A glutamate on the face of a helix, one turn from an arginine and right beside a leucine, marked this site on phosphoenolpyruvate--glycerone phosphotransferase from Thermomicrobium sp. The binder was a nanobody, numbered here sequentially along its chain. Every structure was computed, and every change in binding came from a model's assessment of the predicted interface, with nothing measured.

Target sequence: MVGLVIVSHSAKIAEGTREFALEMVKGVVPIYAVGGVEGDRLGTDVTKILEALQAALAEADDVLVLGDLGSSLLGARTAIELLDERARQRVRISQAALVEGAVIAAIEASVGKSRDEVEAAARQAVSVVKSAL

Starting nanobody: QVQLVESGGRLVQTGGSLRLSCAASGDTSNIYVMGWFRQAPGKEREFVAAIDARTGSTYYADSVAGRFTISRDNAKNTVALQMNSLKPEDTAIYYCAAIEEDEDGKVTRYWGQGTQVTVSS

The predicted pose of the binder on its target:
């Protein structure tokens, strides 16, 4: 089973993206949202990302990380370096678009796709979900 | 370019307390997180505690939560690990770690040489 960790500079963006993705799969996929720093300020906090990674790894075999901008993905890379070696191998960062990628990743994870398949679908999500525009 | 030096490991009795210290030197301007790992004989190195150098937020492994406290001295890039209610299972070599990101986005881990903590029954 693939779980998701959603990282954003904004706690509201991360949680909103999580809620949207969970609606599409009726809560059967482990999805964690992390973002912001103390006092509802924008930013990233490596130890909070680490906490989310550990929670996702406890519920899933593999974890895919999605982020809003490159600097949130840098925080995720830092947090991954704090994982034990076996846990590090179970986590991958995707360059997929955040909202579209999270929704499609959740759907693919819900039907039992591998992490490689889930990540590939997530990267294609923008062209698939917005092709009618 | 970052050097880490641990101190404070020694023999203590079960139920005792111990404080470890780690000083970072060299070019420390890009260190994002500092922390502690430990390795018991015959086991893999495991995470103990971390502190985000920018926000001060902390995170602990379940096995030490409530007993260990990580703290940072803002003036020196020094971290400490206060270990209370020590158990024989806490016996390990304790390693300080620091994680930096360079201007190219490469993440590099630095390790200290380790300090031995032994908890006797």
């Amino acid at each position: 089973m693939v779980g998701l960790v959603i990282v954003s500079h904004s706690a509201k963006i991360a949680e909103g993206t999580r809620e949207f993705a969970l609606e599409m799969v009726k809560g059967v996929v482990p999805i964690y949202a992390v973002g912001g720093v103390e006092g509802d300020r924008l930013g990233t906090d490596v130890t909070k990302i680490l906490e989310a990674l550990q929670a996702a790894l406890a519920e899933a075999d593999d974890v895919l990380v999605l982020g809003d901008l490159g600097s949130s993905l840098l925080g995720a890379r830092t947090a991954i370096e704090l994982l034990d070696e076996r846990a590090r191998q179970r986590v991958r960062i995707s360059q997929a678009a955040l909202v579209e990628g999270a929704v499609i990743a959740a759907i693919e994870a819900s039907v039992g796709k591998s992490r490689d398949e889930v990540e590939a679908a997530a990267r294609q999500a923008v062209s698939v979900v917005k092709s009618a525009l | 370019q970052v050097q880490l030096v641990e101190s404070g490991g020694r023999l203590v009795q079960t139920g005792g307390s111990l404080r470890l210290s780690c000083a970072a030197s060299g070019d420390t301007s890009n260190i994002y997180v500092m922390g502690w790992f430990r390795q018991a004989p015959g086991k893999e190195r495991e995470f103990v505690a971390a502190i985000d150098a920018r926000t001060g937020s902390t995170y602990y492994a379940d096995s030490v939560a409530g007993r260990f406290t990580i703290s940072r001295d803002n003036a020196k890039n020094t971290v400490a690990l206060q270990m209370n209610s020590l158990k024989p299972e806490d016996t390990a070599i304790y390693y300080c770690a620091a994680i930096e990101e360079d201007e190219d986005g490469k993440v590099t881990r630095y390790w200290g040489q380790g300090t031995q903590v032994t908890v006797s029954s």

The binder's CDR3 lay along the helix bearing the target's R77, T78, E81 and L82. CDR2 met the target's D45 and the helix after it, while framework residues F37 and F47 rested on the target's L82 and L50, respectively.

The first mutant combined D to A at position 52 with R to Y at position 109, and was far less likely to bind, by the model. In CDR2, D52 had hydrogen-bonded to the backbone of the target's V46; in CDR3, R109 had formed a salt bridge with the target's E81. Neither replacement was charged, and no reliable placement emerged.

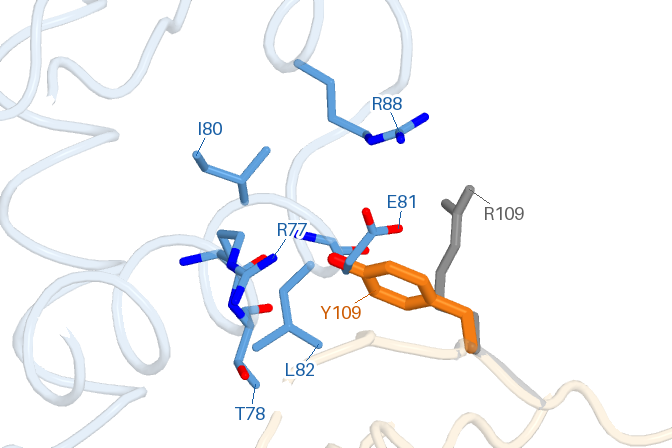
R to Y at position 109, overlaid on the earlier pose near the target's E81 and R88, with the old side chain gray, the new orange and target residues blue. These views use one predicted model apiece and draw its polar contacts as dashes; only those that persist from model to model count as bonds in the text.

Y to T at position 32, in CDR1, outperformed the start by a wide margin in silico and became the running best. Both side chains only grazed the target's T78, but the binder's E101 gained packing and a hydrogen bond there. Removing the ring may have let the loops settle differently, though the contacts explained the gain only partly.

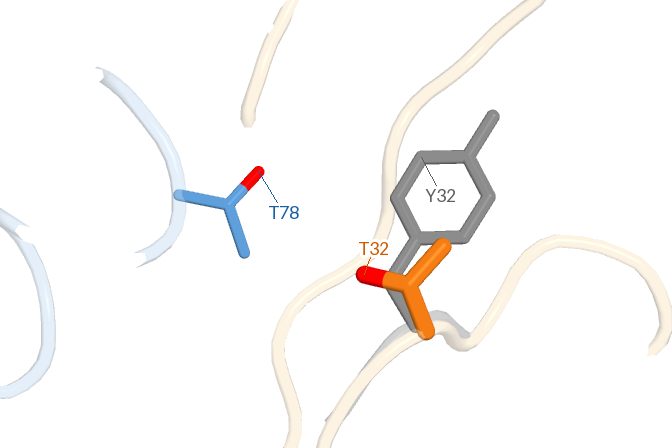
Y to T at position 32, beside the target's T78.

I to Y at position 51 with S to K at position 57 was expected to hurt badly. In CDR2, I51 had only brushed the target's T47, while S57 hydrogen-bonded to the target's D45 and, through its backbone, to T47. Lysine might seem suited to an aspartate, but the model could not place this mutant convincingly.

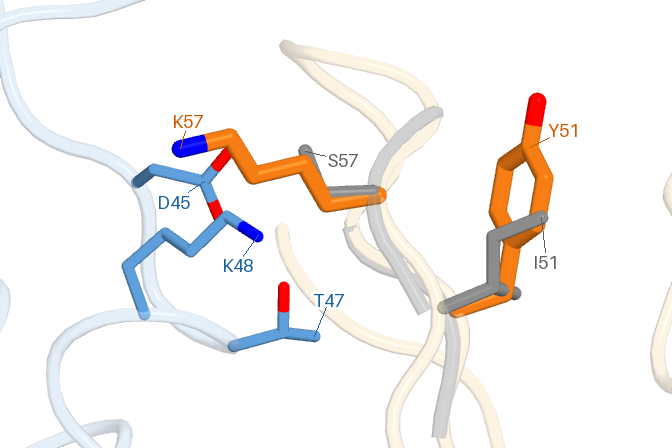
I to Y at position 51 and S to K at position 57, overlaid on the earlier pose near the target's D45, T47 and K48.

The next mutant carried S to Q at position 57, V to H at position 107 and R to K at position 109, and underperformed severely in silico. Its docking was uncertain. Besides the serine's bond to D45, it put at risk V107's packing against the target's R77 and R109's hold on both the side chain and backbone of E81. Keeping a positive charge at 109 was not enough in this company.

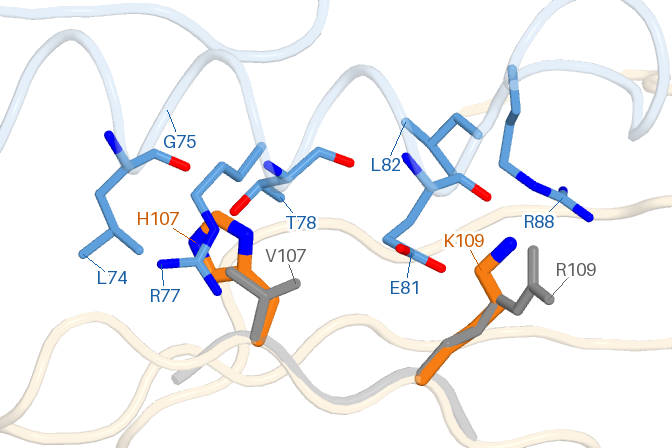
V to H at position 107 and R to K at position 109, overlaid on the earlier pose near the target's R77 and E81.

Y to Q at position 59 with I to N at position 99 made binding much less likely, by the model. Y59 in CDR2 had spread across the target's T47, L50, E51 and Q54, and I99 in CDR3 across T78, E81 and L82. No dependable pose remained, perhaps because polar amides replaced those packing surfaces poorly.

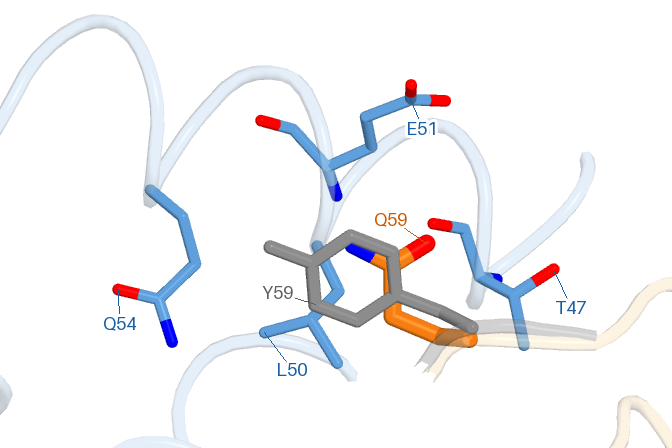
Y to Q at position 59, overlaid on the earlier pose near the target's T47, L50, E51 and Q54.

D to S at position 52 with R to W at position 109 was expected to hurt greatly. Serine had less reach than aspartate toward the target's V46 backbone, and tryptophan could not form a salt bridge with E81. The model settled on no clear arrangement.

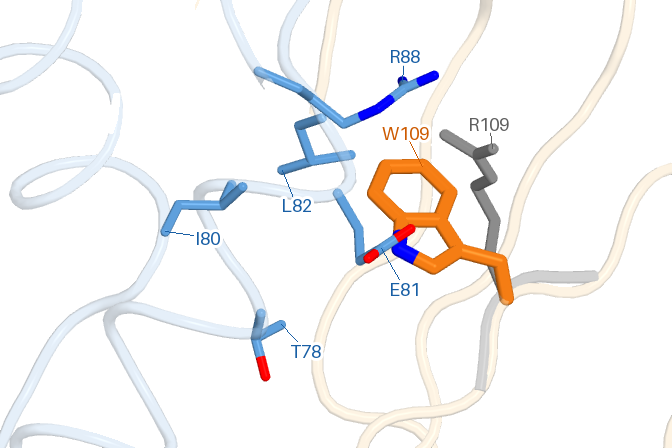
R to W at position 109, overlaid on the earlier pose near the target's E81 and R88.

G to M at position 105, in CDR3, performed about level with the running best in silico and was not kept. The backbone hydrogen bond to the target's R77 survived, and methionine added packing against G70 and L74. Extra contact alone brought no evident benefit.

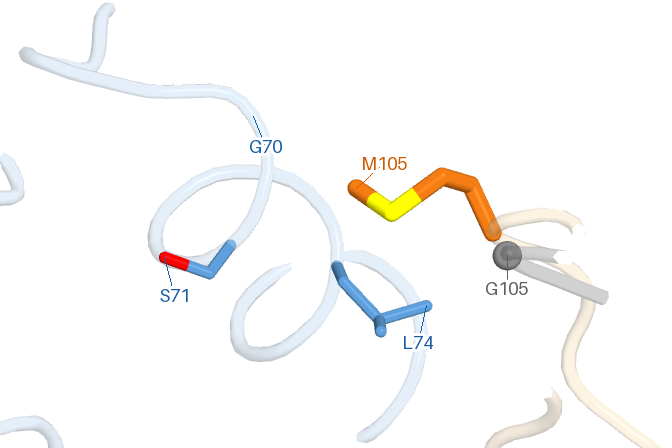
G to M at position 105, beside the target's G70, S71 and L74.

D to E at position 52 was less likely to bind, by the model. Glutamate kept the bond to the target's V46 backbone and added packing there, but still lay near the like-charged D45. The binder's R54 gained a bond to the target's T44 backbone, while its T55 lost touch with the target's V37. The longer side chain may have nudged CDR2 out of its better fit.

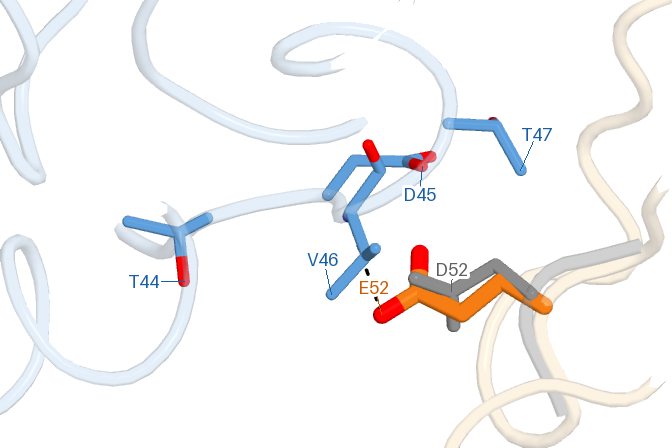
D to E at position 52, beside the target's T44, D45, V46 and T47.

V to T at position 33, Y to Q at position 59 and V to Y at position 107 together underperformed heavily in silico. The nanobody docked differently. Position 33, in CDR1, left the target's V46 and L82 for L74 and R77; position 59 left its helix patch for T44, V46 and L74; position 107 moved from R77 to I80 and I93. New hydrogen bonds formed, but evidently did not compensate.

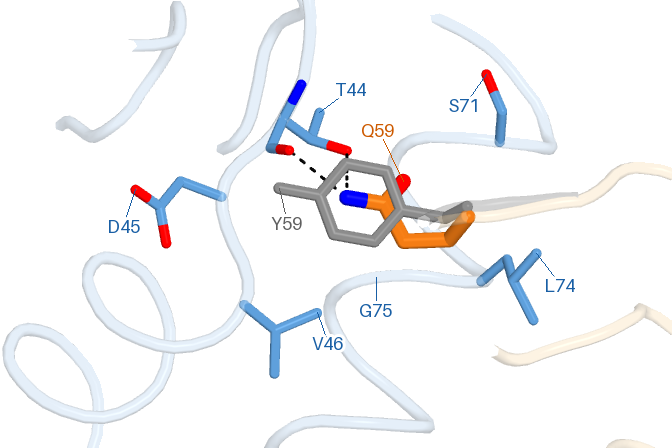
Y to Q at position 59, with the old binder overlaid on the new pose near the target's T44, V46 and L74.

R to G at position 109 was, by itself, expected to hurt severely. Glycine removed the side chain that paired with the target's E81, and no trustworthy pose was found. This mutant isolated the arginine, suggesting that its grip outweighed any repulsion from the target's nearby R88.

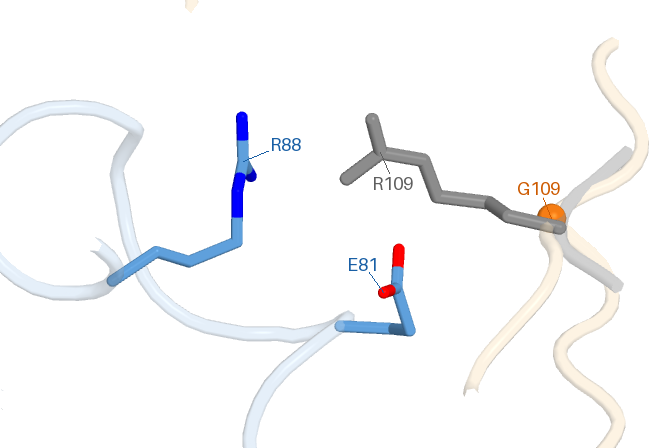
R to G at position 109, overlaid on the earlier pose near the target's E81 and R88.

S to Y at position 57 with I to A at position 99 was far less likely to bind, by the model, which left the complex unresolved. A ring may have crowded the serine's place beside the target's D45, or alanine may have covered too little of T78, E81 and L82.

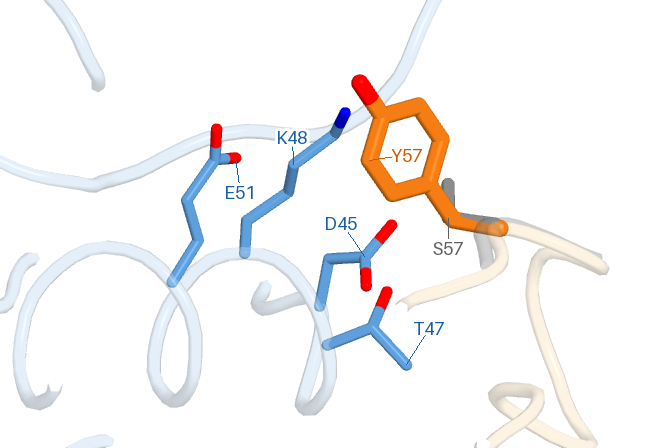
S to Y at position 57, overlaid on the earlier pose near the target's D45, T47, K48 and E51.

K to E at position 106, in CDR3, was expected to make little difference and was set aside. Lysine had made no lasting contact, whereas glutamate formed a salt bridge with the target's R77. The binder's I99 meanwhile lost its packing on E81, possibly offsetting that gain.

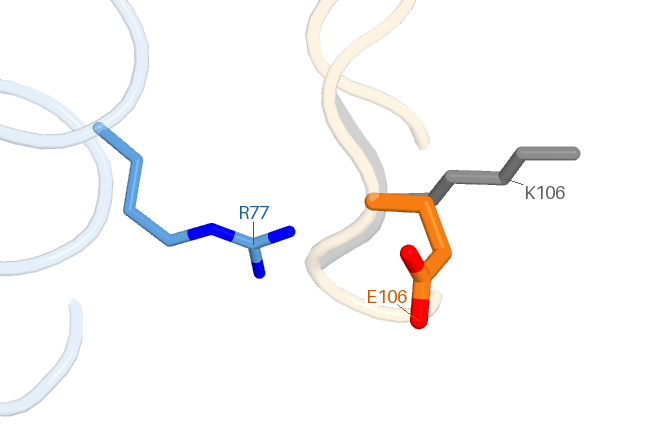
K to E at position 106, beside the target's R77.

I to V at position 99, G to M at position 105 and K to E at position 106 jointly outperformed the running best in silico and replaced it. Valine still covered the target's T78 and E81 but let go of L82. M105 again lay against G70 and L74, while E106 only skimmed L74 and R77. The latter mutations had each been neutral alone, but valine was never tried separately, so the credit belonged to the combination.

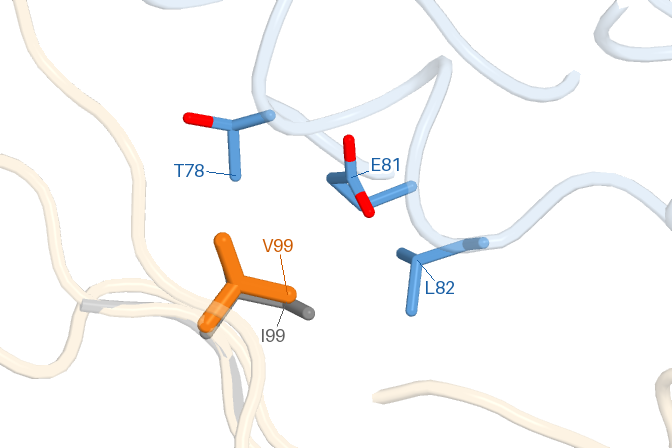
I to V at position 99, beside the target's T78, E81 and L82.

V to A at position 33 was about as likely to bind, by the model, and was not retained. Alanine kept the target's V46 but lost L82, as did the binder's F47. The binder's V99 took up contact with L82 and its E44 reached the target's R86, so the packing seemed merely redistributed.

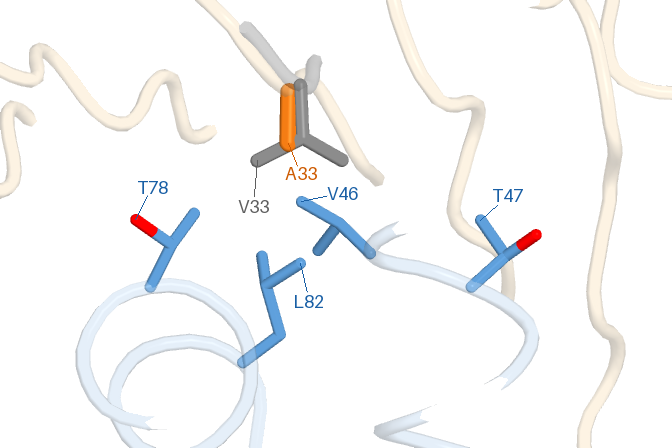
V to A at position 33, beside the target's V46, T78 and L82.

N to R at position 30 with T to R at position 32 was expected to help, and became the running best. Position 30, in CDR1, had no stable contact before or after. Where threonine had only grazed the target's V46 and T78, R32 lay against both and hydrogen-bonded to the T44 backbone. Its long stem and polar tip offered a plausible explanation, although neither mutation was tested alone.

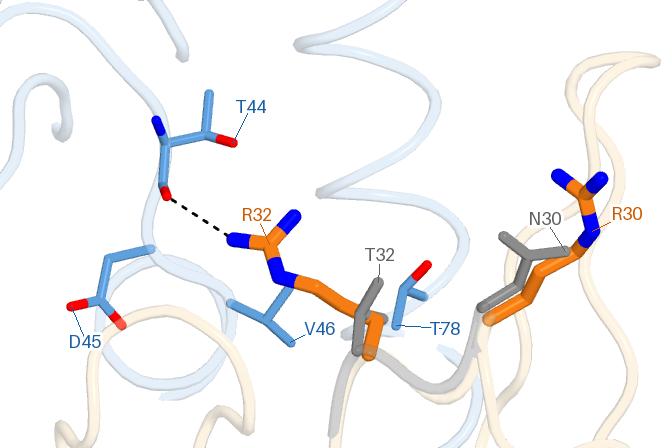
N to R at position 30 and T to R at position 32, near the target's T44, D45, V46 and T78.

R to S at position 32, V to Y at position 107 and R to V at position 109 underperformed drastically in silico, with no credible docking. The mutations removed R32's reach to the target's T44, put a ring where valine had fitted against R77, T78 and E81, and abolished R109's salt bridge.

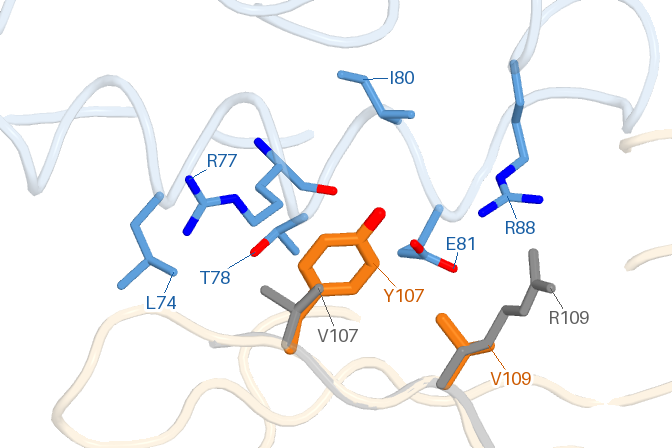
V to Y at position 107 and R to V at position 109, overlaid on the earlier pose near the target's R77 and E81.

The overall best carried R30, R32, V99, M105 and E106. It had a confidently predicted interface and was far more likely to bind than the start, by the model.

Final nanobody: QVQLVESGGRLVQTGGSLRLSCAASGDTSRIRVMGWFRQAPGKEREFVAAIDARTGSTYYADSVAGRFTISRDNAKNTVALQMNSLKPEDTAIYYCAAVEEDEDMEVTRYWGQGTQVTVSS

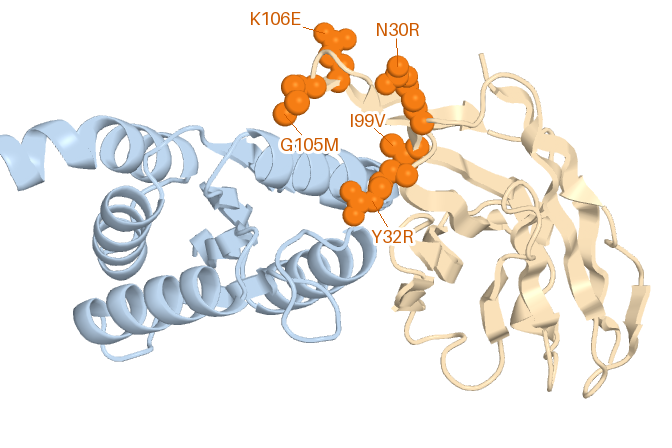
The whole final complex, target pale blue and binder pale orange, with side chains that differ from the start as orange spheres.

The predictions favored arginine at binder position 109, facing the target's E81, and aspartate over glutamate at 52, beside the V46 backbone. Along the target's R77 to L82 helix, they favored compact hydrophobic residues at 99 and 107, with E101 bonding to T78 and the unvaried F37 and F47 covering L82. At 32, threonine beat tyrosine, and arginine did better still when accompanied by R30. Position 33 tolerated valine or alanine, and added contacts at 105 or 106 were individually neutral.

The predictions also favored keeping a small hydroxyl at 57 for the target's D45 and an aromatic ring at 59 for the L50 patch. Larger residues at 57 and 107, and amides at 59 and 99, looked worth avoiding, though they were tried only in combinations. The clearest warning was against losing R109, since every mutant without it fared far worse in the model.